The target was Mini-ribonuclease 3 from Clostridia.

Target sequence: MEHLTEKFDAQSLNALSTLTLAHVGDGVYELLARTHVARNGACRSKQMHSRTVALARAEAQSRAAHALIPHLTEEEQDVFRRGRNARPKTVPRHASSEEYAYATALEALFGWLYLSGRNERVLALWEIAREASEA

Starting binder sequence: NKFEEFEDEFWDRFDKLFEKFLEEADDDDEEDLEAYQEILQRRLSRLFAIFEEEAEQMGDEDAEKFLELYEQTMDAQLERHGQMIEELLEAADQ

Computed backbone of the complex, before any changes:
Amino acid sequence: MEHLTEKFDAQSLNALSTLTLAHVGDGVYELLARTHVARNGACRSKQMHSRTVALARAEAQSRAAHALIPHLTEEEQDVFRRGRNARPKTVPRHASSEEYAYATALEALFGWLYLSGRNERVLALWEIAREASEA
Amino acid sequence: NKFEEFEDEFWDRFDKLFEKFLEEADDDDEEDLEAYQEILQRRLSRLFAIFEEEAEQMGDEDAEKFLELYEQTMDAQLERHGQMIEELLEAADQ
């Protein structure tokens, strides 16, 4: 049995669809957001949820994504672009197309970084993303 | 096709669920609930897309069996999130 924390090799990682990367990245980003809120004084379930949602909504993630772009390596920019250009067969309802695209790009990037084992990079980019989302 | 029919029916139920909660929410909760609706819509739309990609790699009989599991999974997600929203709104009365 493989351990969940074992990193993907490059070939296996390239076989994952961009939507799968974003799916994993949504979990990574949610974990980071919830941890941040817990460390910064939220003491009731509604306040915890409300503050986490403020970081995870598409508008906030789009701001975070734009703030990250100047800091991305060429490889990271390629992943980000794949996420922004993802074309699911089912079009999301009731959403800004641009905000969804940038949020998906952000999540694909975080999923890719996590699955490739680049945890220090995940944390570094999270700090930029968090600051932009909270501004 | 049957995936599209299920998805359309699912989104109708999703919309009705949130419509109910938004009618019951006070002004303080309304913005948070709308943001949560957006987040869930995005997550669930992605799951639909992932499941449809998986189904495209199957033969027709296998895809039909997979559709049943997929319907059960998505129905459970909607029920679970509805219960979670109720609990969060009740906790706000503290």

Every structure and binding effect described here was predicted by computation, not measured.

## Step 1

The swaps were E7->T + R42->K + E52->T. In binder helix 1, E7 hydrogen-bonded to target T90. In helix 2, E52 grazed target K89, while R42 hydrogen-bonded to target Q61 and the A56 backbone, lay against Y100 and formed a salt bridge with E107. The set was predicted to weaken binding, and the complex could not be modelled reliably. Lysine keeps arginine's charge but lacks its branched hydrogen-bonding head, a possible cause.

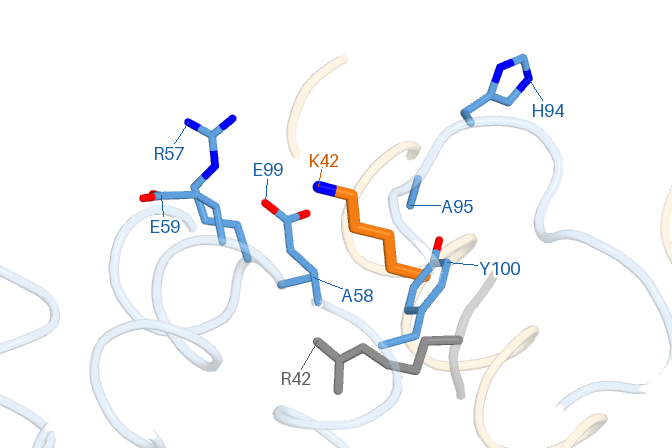
R42->K near target R57, A58 and Y100, with the old side chain gray, the new one orange and target residues blue. Dashes in these pictures mark polar contacts in a single prediction; the text goes by what most predictions agree on, which may be fewer bonds.

## Step 2

Q41->R + S45->G + R46->V altered helix 2. Q41 had hydrogen-bonded to the target's R93 backbone, S45 had brushed target P92, and R46 had rested against target L19, A22 and H23 while pairing with E107. Predicted binding weakened, and the binder's placement became uncertain. Arginine beside target R93 may have been repelled, and valine may have covered too little surface.

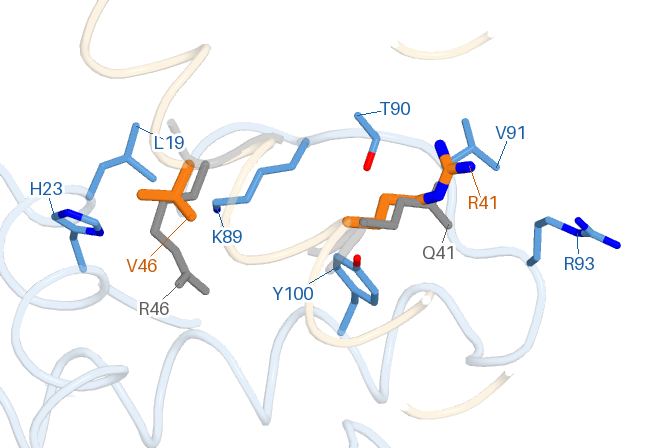
R46->V and Q41->R with target L19, H23, R93 and Y100.

## Step 3

E31->I + R43->I + R46->S also fell in helix 2. E31 lay at the edge of target R57, R43 formed salt bridges with target D26 and E30, and R46 covered target L19 and H23. These swaps were predicted to weaken binding greatly, leaving no dependable model. Isoleucine cannot pair with acids and serine offers little nonpolar surface, so both could have contributed.

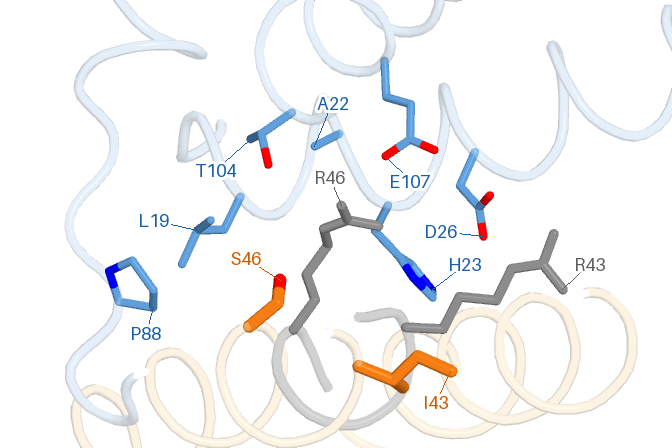
R46->S and R43->I, laid onto the earlier design's pose, near target L19, H23, D26 and E107.

## Step 4

In I39->V + E56->K, both in helix 2, the isoleucine had nestled against target V53, A56 and R57, and the glutamate had skimmed target K89. Predicted binding was about unchanged, and the starting design was retained. The shorter V39 reached only R57, K56 made no lasting contact, and binder D32 lost its hydrogen bond to target S50. These losses appeared tolerable.

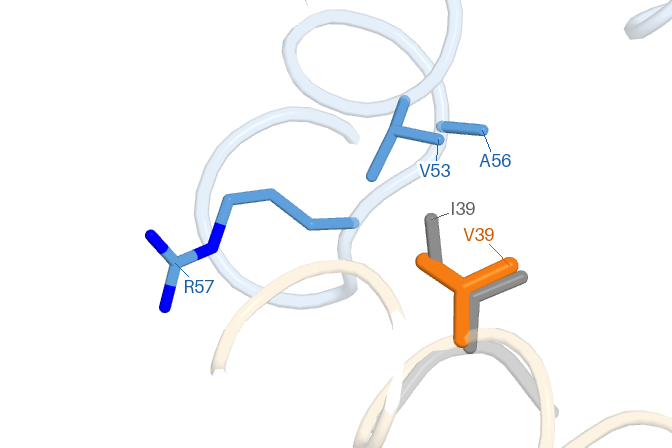
I39->V beside target V53, A56 and R57.

## Step 5

E7->L + E38->R + E53->K replaced three glutamates. E7 had bonded to target T90. In helix 2, E38 had paired with target R57 and hydrogen-bonded to the A58 backbone, and E53 had lightly touched target S17 and L19. The combination was predicted to weaken binding and gave no trustworthy arrangement. Reversing the charge next to target R57 was a plausible cause.

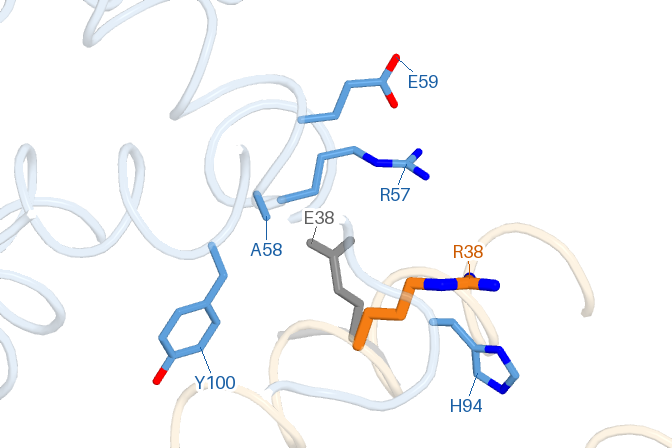
E38->R near target R57, A58 and H94.

## Step 6

D8->S + E38->S changed a helix 1 residue with no lasting target contact and the partner of target R57. Binding was again predicted to weaken, with the binder's position unresolved. Position 38 was the likelier source, since serine is short and uncharged.

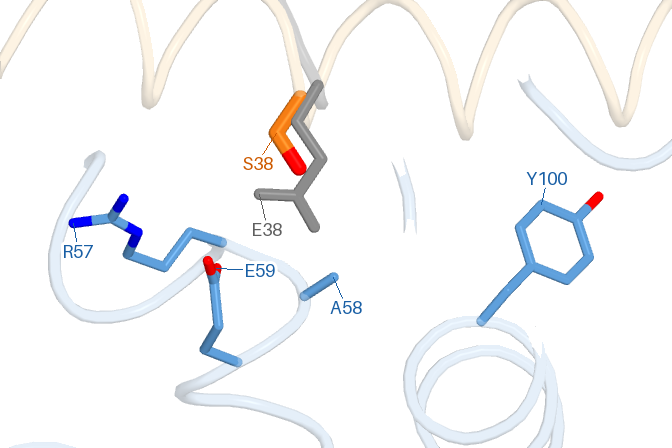
E38->S near target R57 and A58.

## Step 7

D12->R + E31->K + R43->N involved D12 in helix 1, which had no stable partner, E31 near target R57, and R43, which bridged target D26 and E30. The prediction was weaker binding, without a reliable complex. Neutral asparagine could not replace those salt bridges, and the added positive charges may have suited the target's nearby arginines poorly.

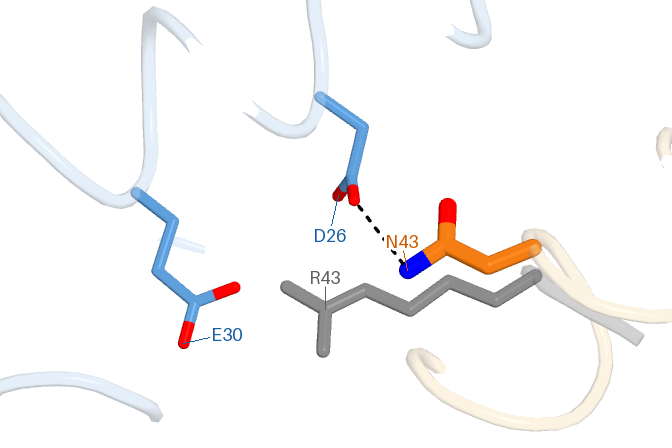
R43->N opposite target D26 and E30.

## Step 8

I39->V + A49->F shortened the residue against target V53, A56 and R57 and enlarged a helix 2 alanine that touched target P88. The pair was predicted to weaken binding, and no docking was convincing. Because I39->V had been tolerated in step 4, crowding by phenylalanine was the likelier explanation.

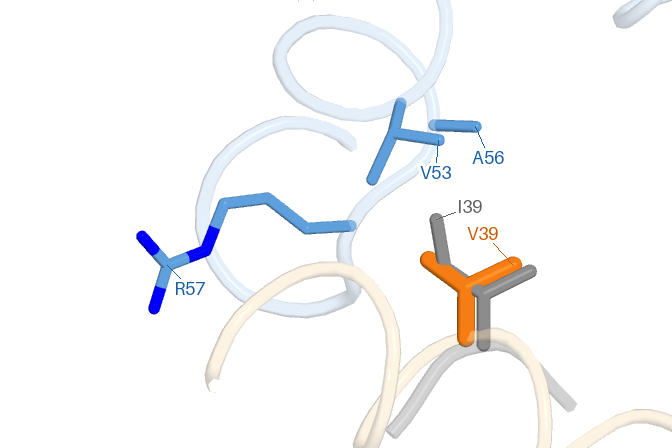
I39->V with target V53, A56 and R57.

## Step 9

E7->M + A49->V replaced the hydrogen-bond partner of target T90 and the alanine against target P88. Predicted binding fell sharply, and the interface could not be placed with confidence. Branched valine may have crowded the target's loop and is less suited to helices than alanine, though the loss of E7 could also have mattered.

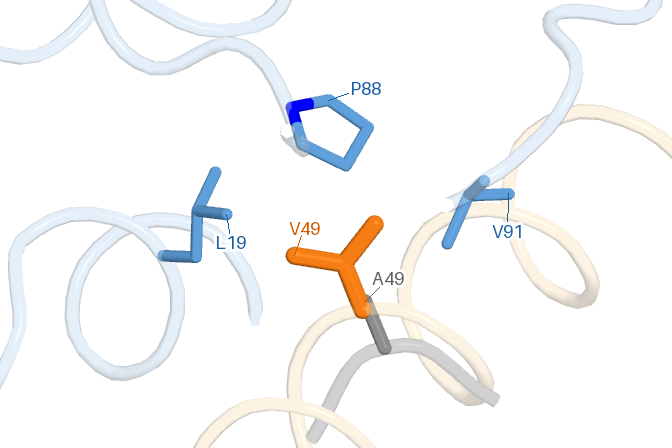
A49->V among target L19, P88 and V91.

## Step 10

D12->F + R42->Y + R43->H put rings in place of a non-contacting aspartate and the arginines that paired with target E107, D26 and E30. This was predicted to weaken binding greatly and yielded no credible complex. Tyrosine and mostly neutral histidine probably left those acids without charged partners.

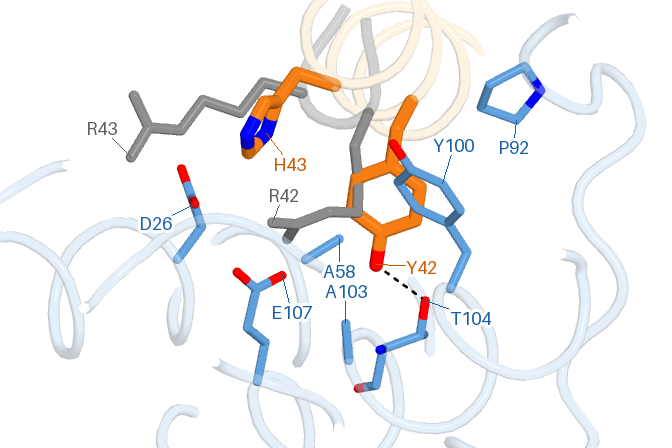
R42->Y and R43->H near target D26, Y100 and E107.

## Step 11

L88->F + A91->Q changed the binder's C-terminal end. L88, in helix 3, leaned on target H49, while A91, in the following loop, had no persistent contact. The pair was predicted to strengthen binding and became the best design so far.

F88 touched both target K46 and H49. Q91 lay against K46 and formed hydrogen bonds involving both residues' backbones, and binder Q94 gained contact with target R44, although A92 drew back from K46. The broader ring and added polar group probably secured this end, but their shares could not be separated.

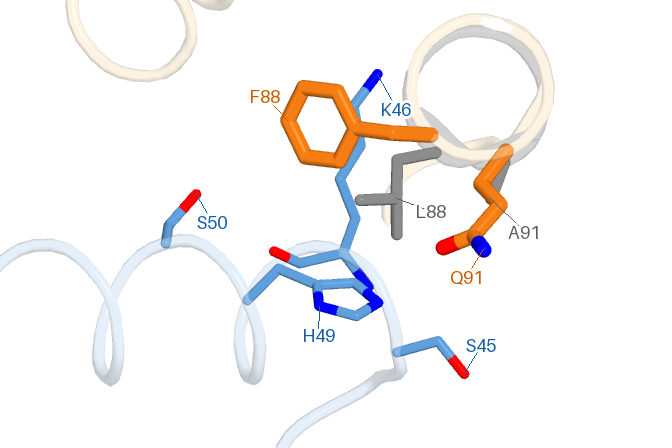
L88->F and A91->Q beside target K46 and H49.

## Step 12

E38->R + Q94->Y was built on that design. E38 paired with target R57 and touched A58 and A95, but also sat near the like-charged E99. The terminal Q94 contacted target R44. The swaps were predicted to weaken binding. R38 only grazed target H94, Y94 found no stable partner, and binder A35 lost contact with target R57. Relieving repulsion from E99 apparently did not offset these losses.

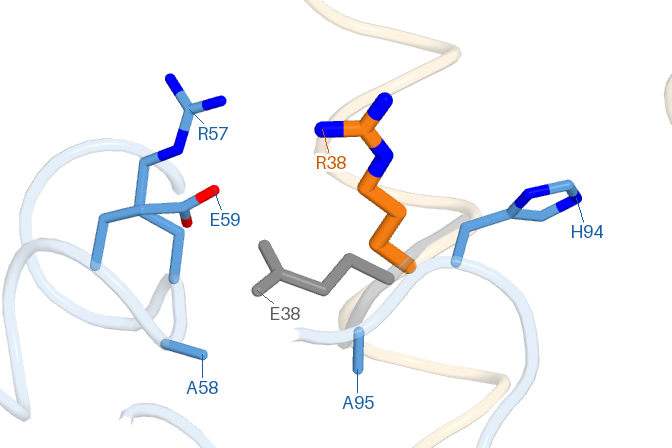
E38->R near target R57, A58 and H94.

## Step 13

D12->Y + Q37->M + L47->V came next. D12 now paired with target R93; in helix 2, Q37 hydrogen-bonded to target H94 and L47 brushed target H23. Binding was predicted to stay about the same, so the swaps were not kept. Y12 and M37 made no lasting contacts, and V47 still brushed H23. The lost polar bonds may have contributed little because water competes for exposed partners.

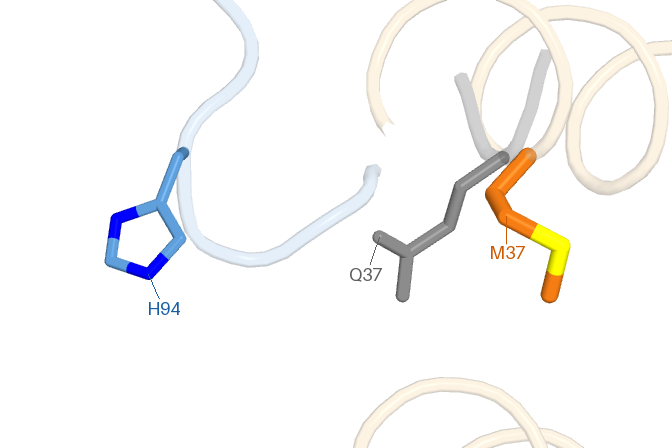
Q37->M beside target H94.

## Step 14

E38->D + A49->G shortened the acid between target R57 and E99 and removed a methyl group that now grazed target L19. Predicted binding strengthened, making this the best design so far.

D38 kept the hydrogen bond to the target's A58 backbone, but neither the R57 salt bridge nor the close approach to E99. G49 lightly touched target L19 and K89. Binder Q41 gained hydrogen bonds to target T90 and the V91 backbone, and binder E53 to target S17. Less repulsion or a closer fit at position 49 could explain the gain; neither swap was tested alone.

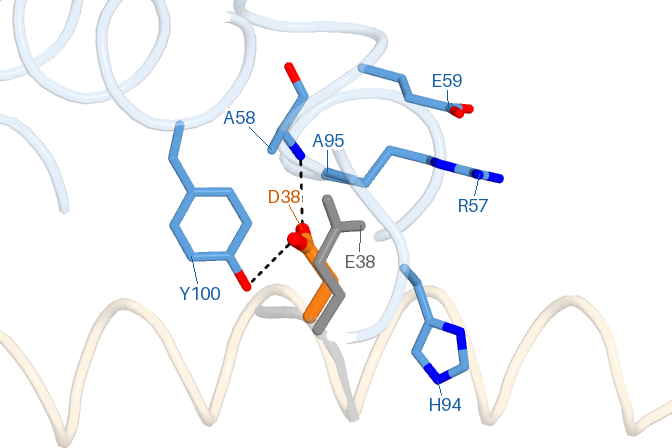
E38->D with target R57, A58 and Y100.

## Step 15

E34->Q + R43->M + E53->Y altered helix 2, where E34 touched target H94, R43 paired with target D26 and E30, and E53 bonded to target S17. A large weakening of binding was predicted, with no reliable placement. Methionine is long like arginine but uncharged, which again pointed to the lost salt bridges.

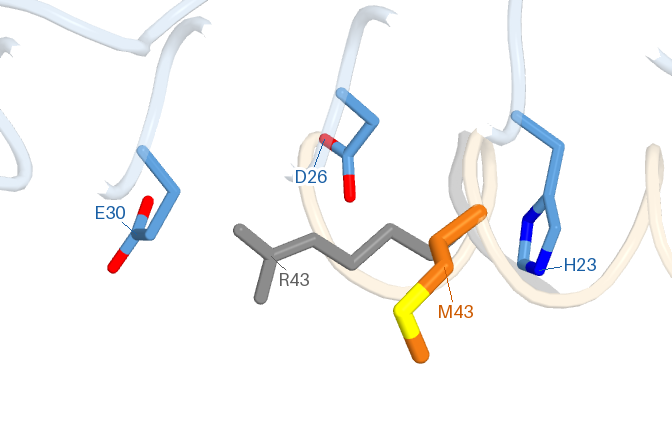
R43->M near target H23, D26 and E30.

## Step 16

D32->L + Q91->W replaced the helix 2 hydrogen-bond partner of target S50 and the loop glutamine bonded to the target's K46 backbone. The pair was predicted to weaken binding severely. L32 touched target S50 and V53, and W91 touched K46, but both hydrogen bonds vanished, as did one from the binder's F88 backbone to K46. Nonpolar contact seemed a poor substitute here.

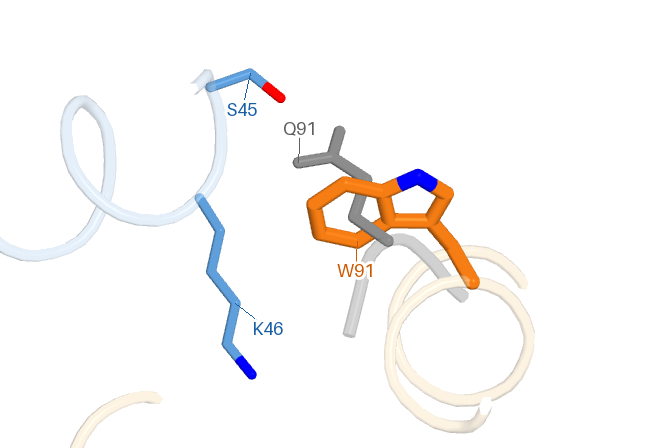
Q91->W beside target S45 and K46.

## Step 17

In F14->I + E34->L + R42->Y, the helix 1 phenylalanine had skimmed target R93, E34 had touched target H94, and R42 had engaged target A56, A58, Q61, Y100 and E107. Predicted binding dropped steeply. I14 and L34 had no stable contacts. Y42 lay against target Y100 and A103 and hydrogen-bonded to T104 and the A103 backbone, but lost the links to A56, Q61 and E107. Together with bonds lost at binder E31 and Q41, that probably outweighed the new contacts.

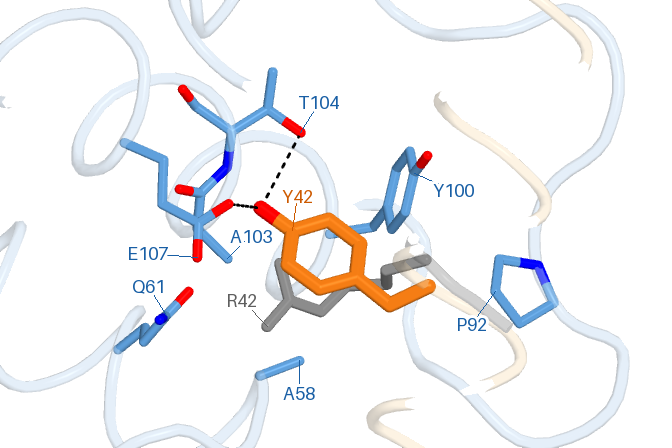
R42->Y among target Q61, Y100, A103, T104 and E107.

## Step 18

Y36->M + R46->I + A92->P replaced a helix 2 tyrosine against target H49, the arginine spanning target L19, A22, H23 and E107, and a loop alanine near target K46. The set was predicted to strengthen binding and was carried forward.

M36 still touched H49, I46 retained L19 and H23 without the salt bridge, and P92 grazed target R44 and K46. Binder R42 gained contact with target A103, and binder E52 with target K89. Isoleucine may have covered its patch better than the smaller valine or serine, and proline may have stiffened the tail, but no swap was isolated.

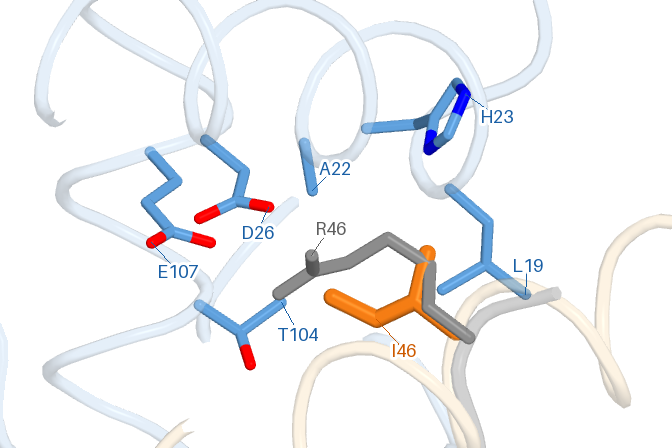
R46->I with target L19, A22, H23 and E107.

## Step 19

S45->G + E52->Q + D93->N changed a serine now against target P88, a glutamate paired with target K89, and a tail aspartate paired with target K46. Binding was predicted to strengthen, and the swaps were kept.

G45 made no lasting contact, while Q52 and N93 hydrogen-bonded to the same lysines. Binder Q41 gained hydrogen bonds to the target's V91 and R93 backbone, and binder E34 regained target H94. Glycine may have let the target's loop settle closer. Its presence in step 2 suggested that the accompanying swaps caused that loss.

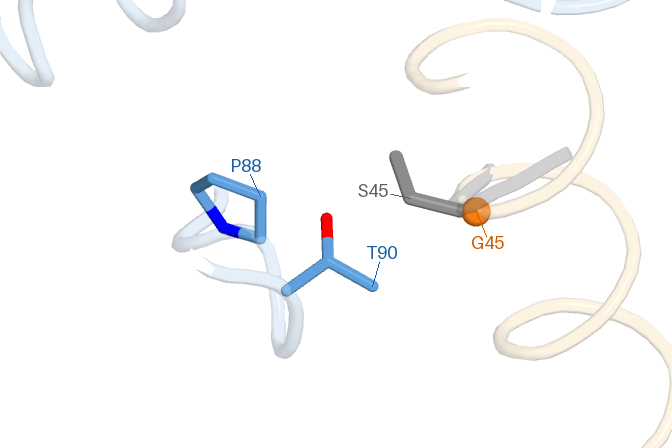
S45->G beside target P88 and T90.

## Final design

The best design overall combined the swaps from steps 11, 14, 18 and 19. It was predicted to bind far more strongly than the starting design, with a confidently modelled interface.

Final sequence: NKFEEFEDEFWDRFDKLFEKFLEEADDDDEEDLEAMQDILQRRLGILFGIFQEEAEQMGDEDAEKFLELYEQTMDAQLERHGQMIEEFLEQPNQ

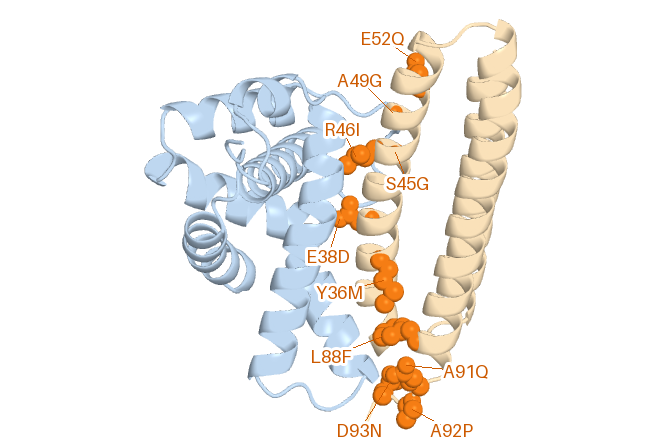
The final complex, with the target pale blue, the binder pale orange and side chains that differ from the start as orange spheres.

## What the predictions favored

Binder helix 2 carried most of the interface. The predictions favored arginine at 42, facing target Q61, Y100 and E107, and at 43, facing target D26 and E30. Every variant replacing either had weaker predicted binding, although all contained other swaps.

Nonpolar side chains suited binder positions 46 and 50 against target L19 and H23, 39 against target V53, A56 and R57, and 36 and 88 against target H49. Polar groups were favored elsewhere: aspartate at 32 for target S50 and at 38 for the A58 backbone, glutamine at 41 for the V91 to R93 loop, and amides at 91 and 93 for K46. Glycine at 45 and 49 appeared compatible with that loop's close approach.

The predictions argued against arginine or serine at 38, side chains larger than alanine at 49, and replacing the hydrogen-bonding pair at 32 and 91 with bulky nonpolar residues.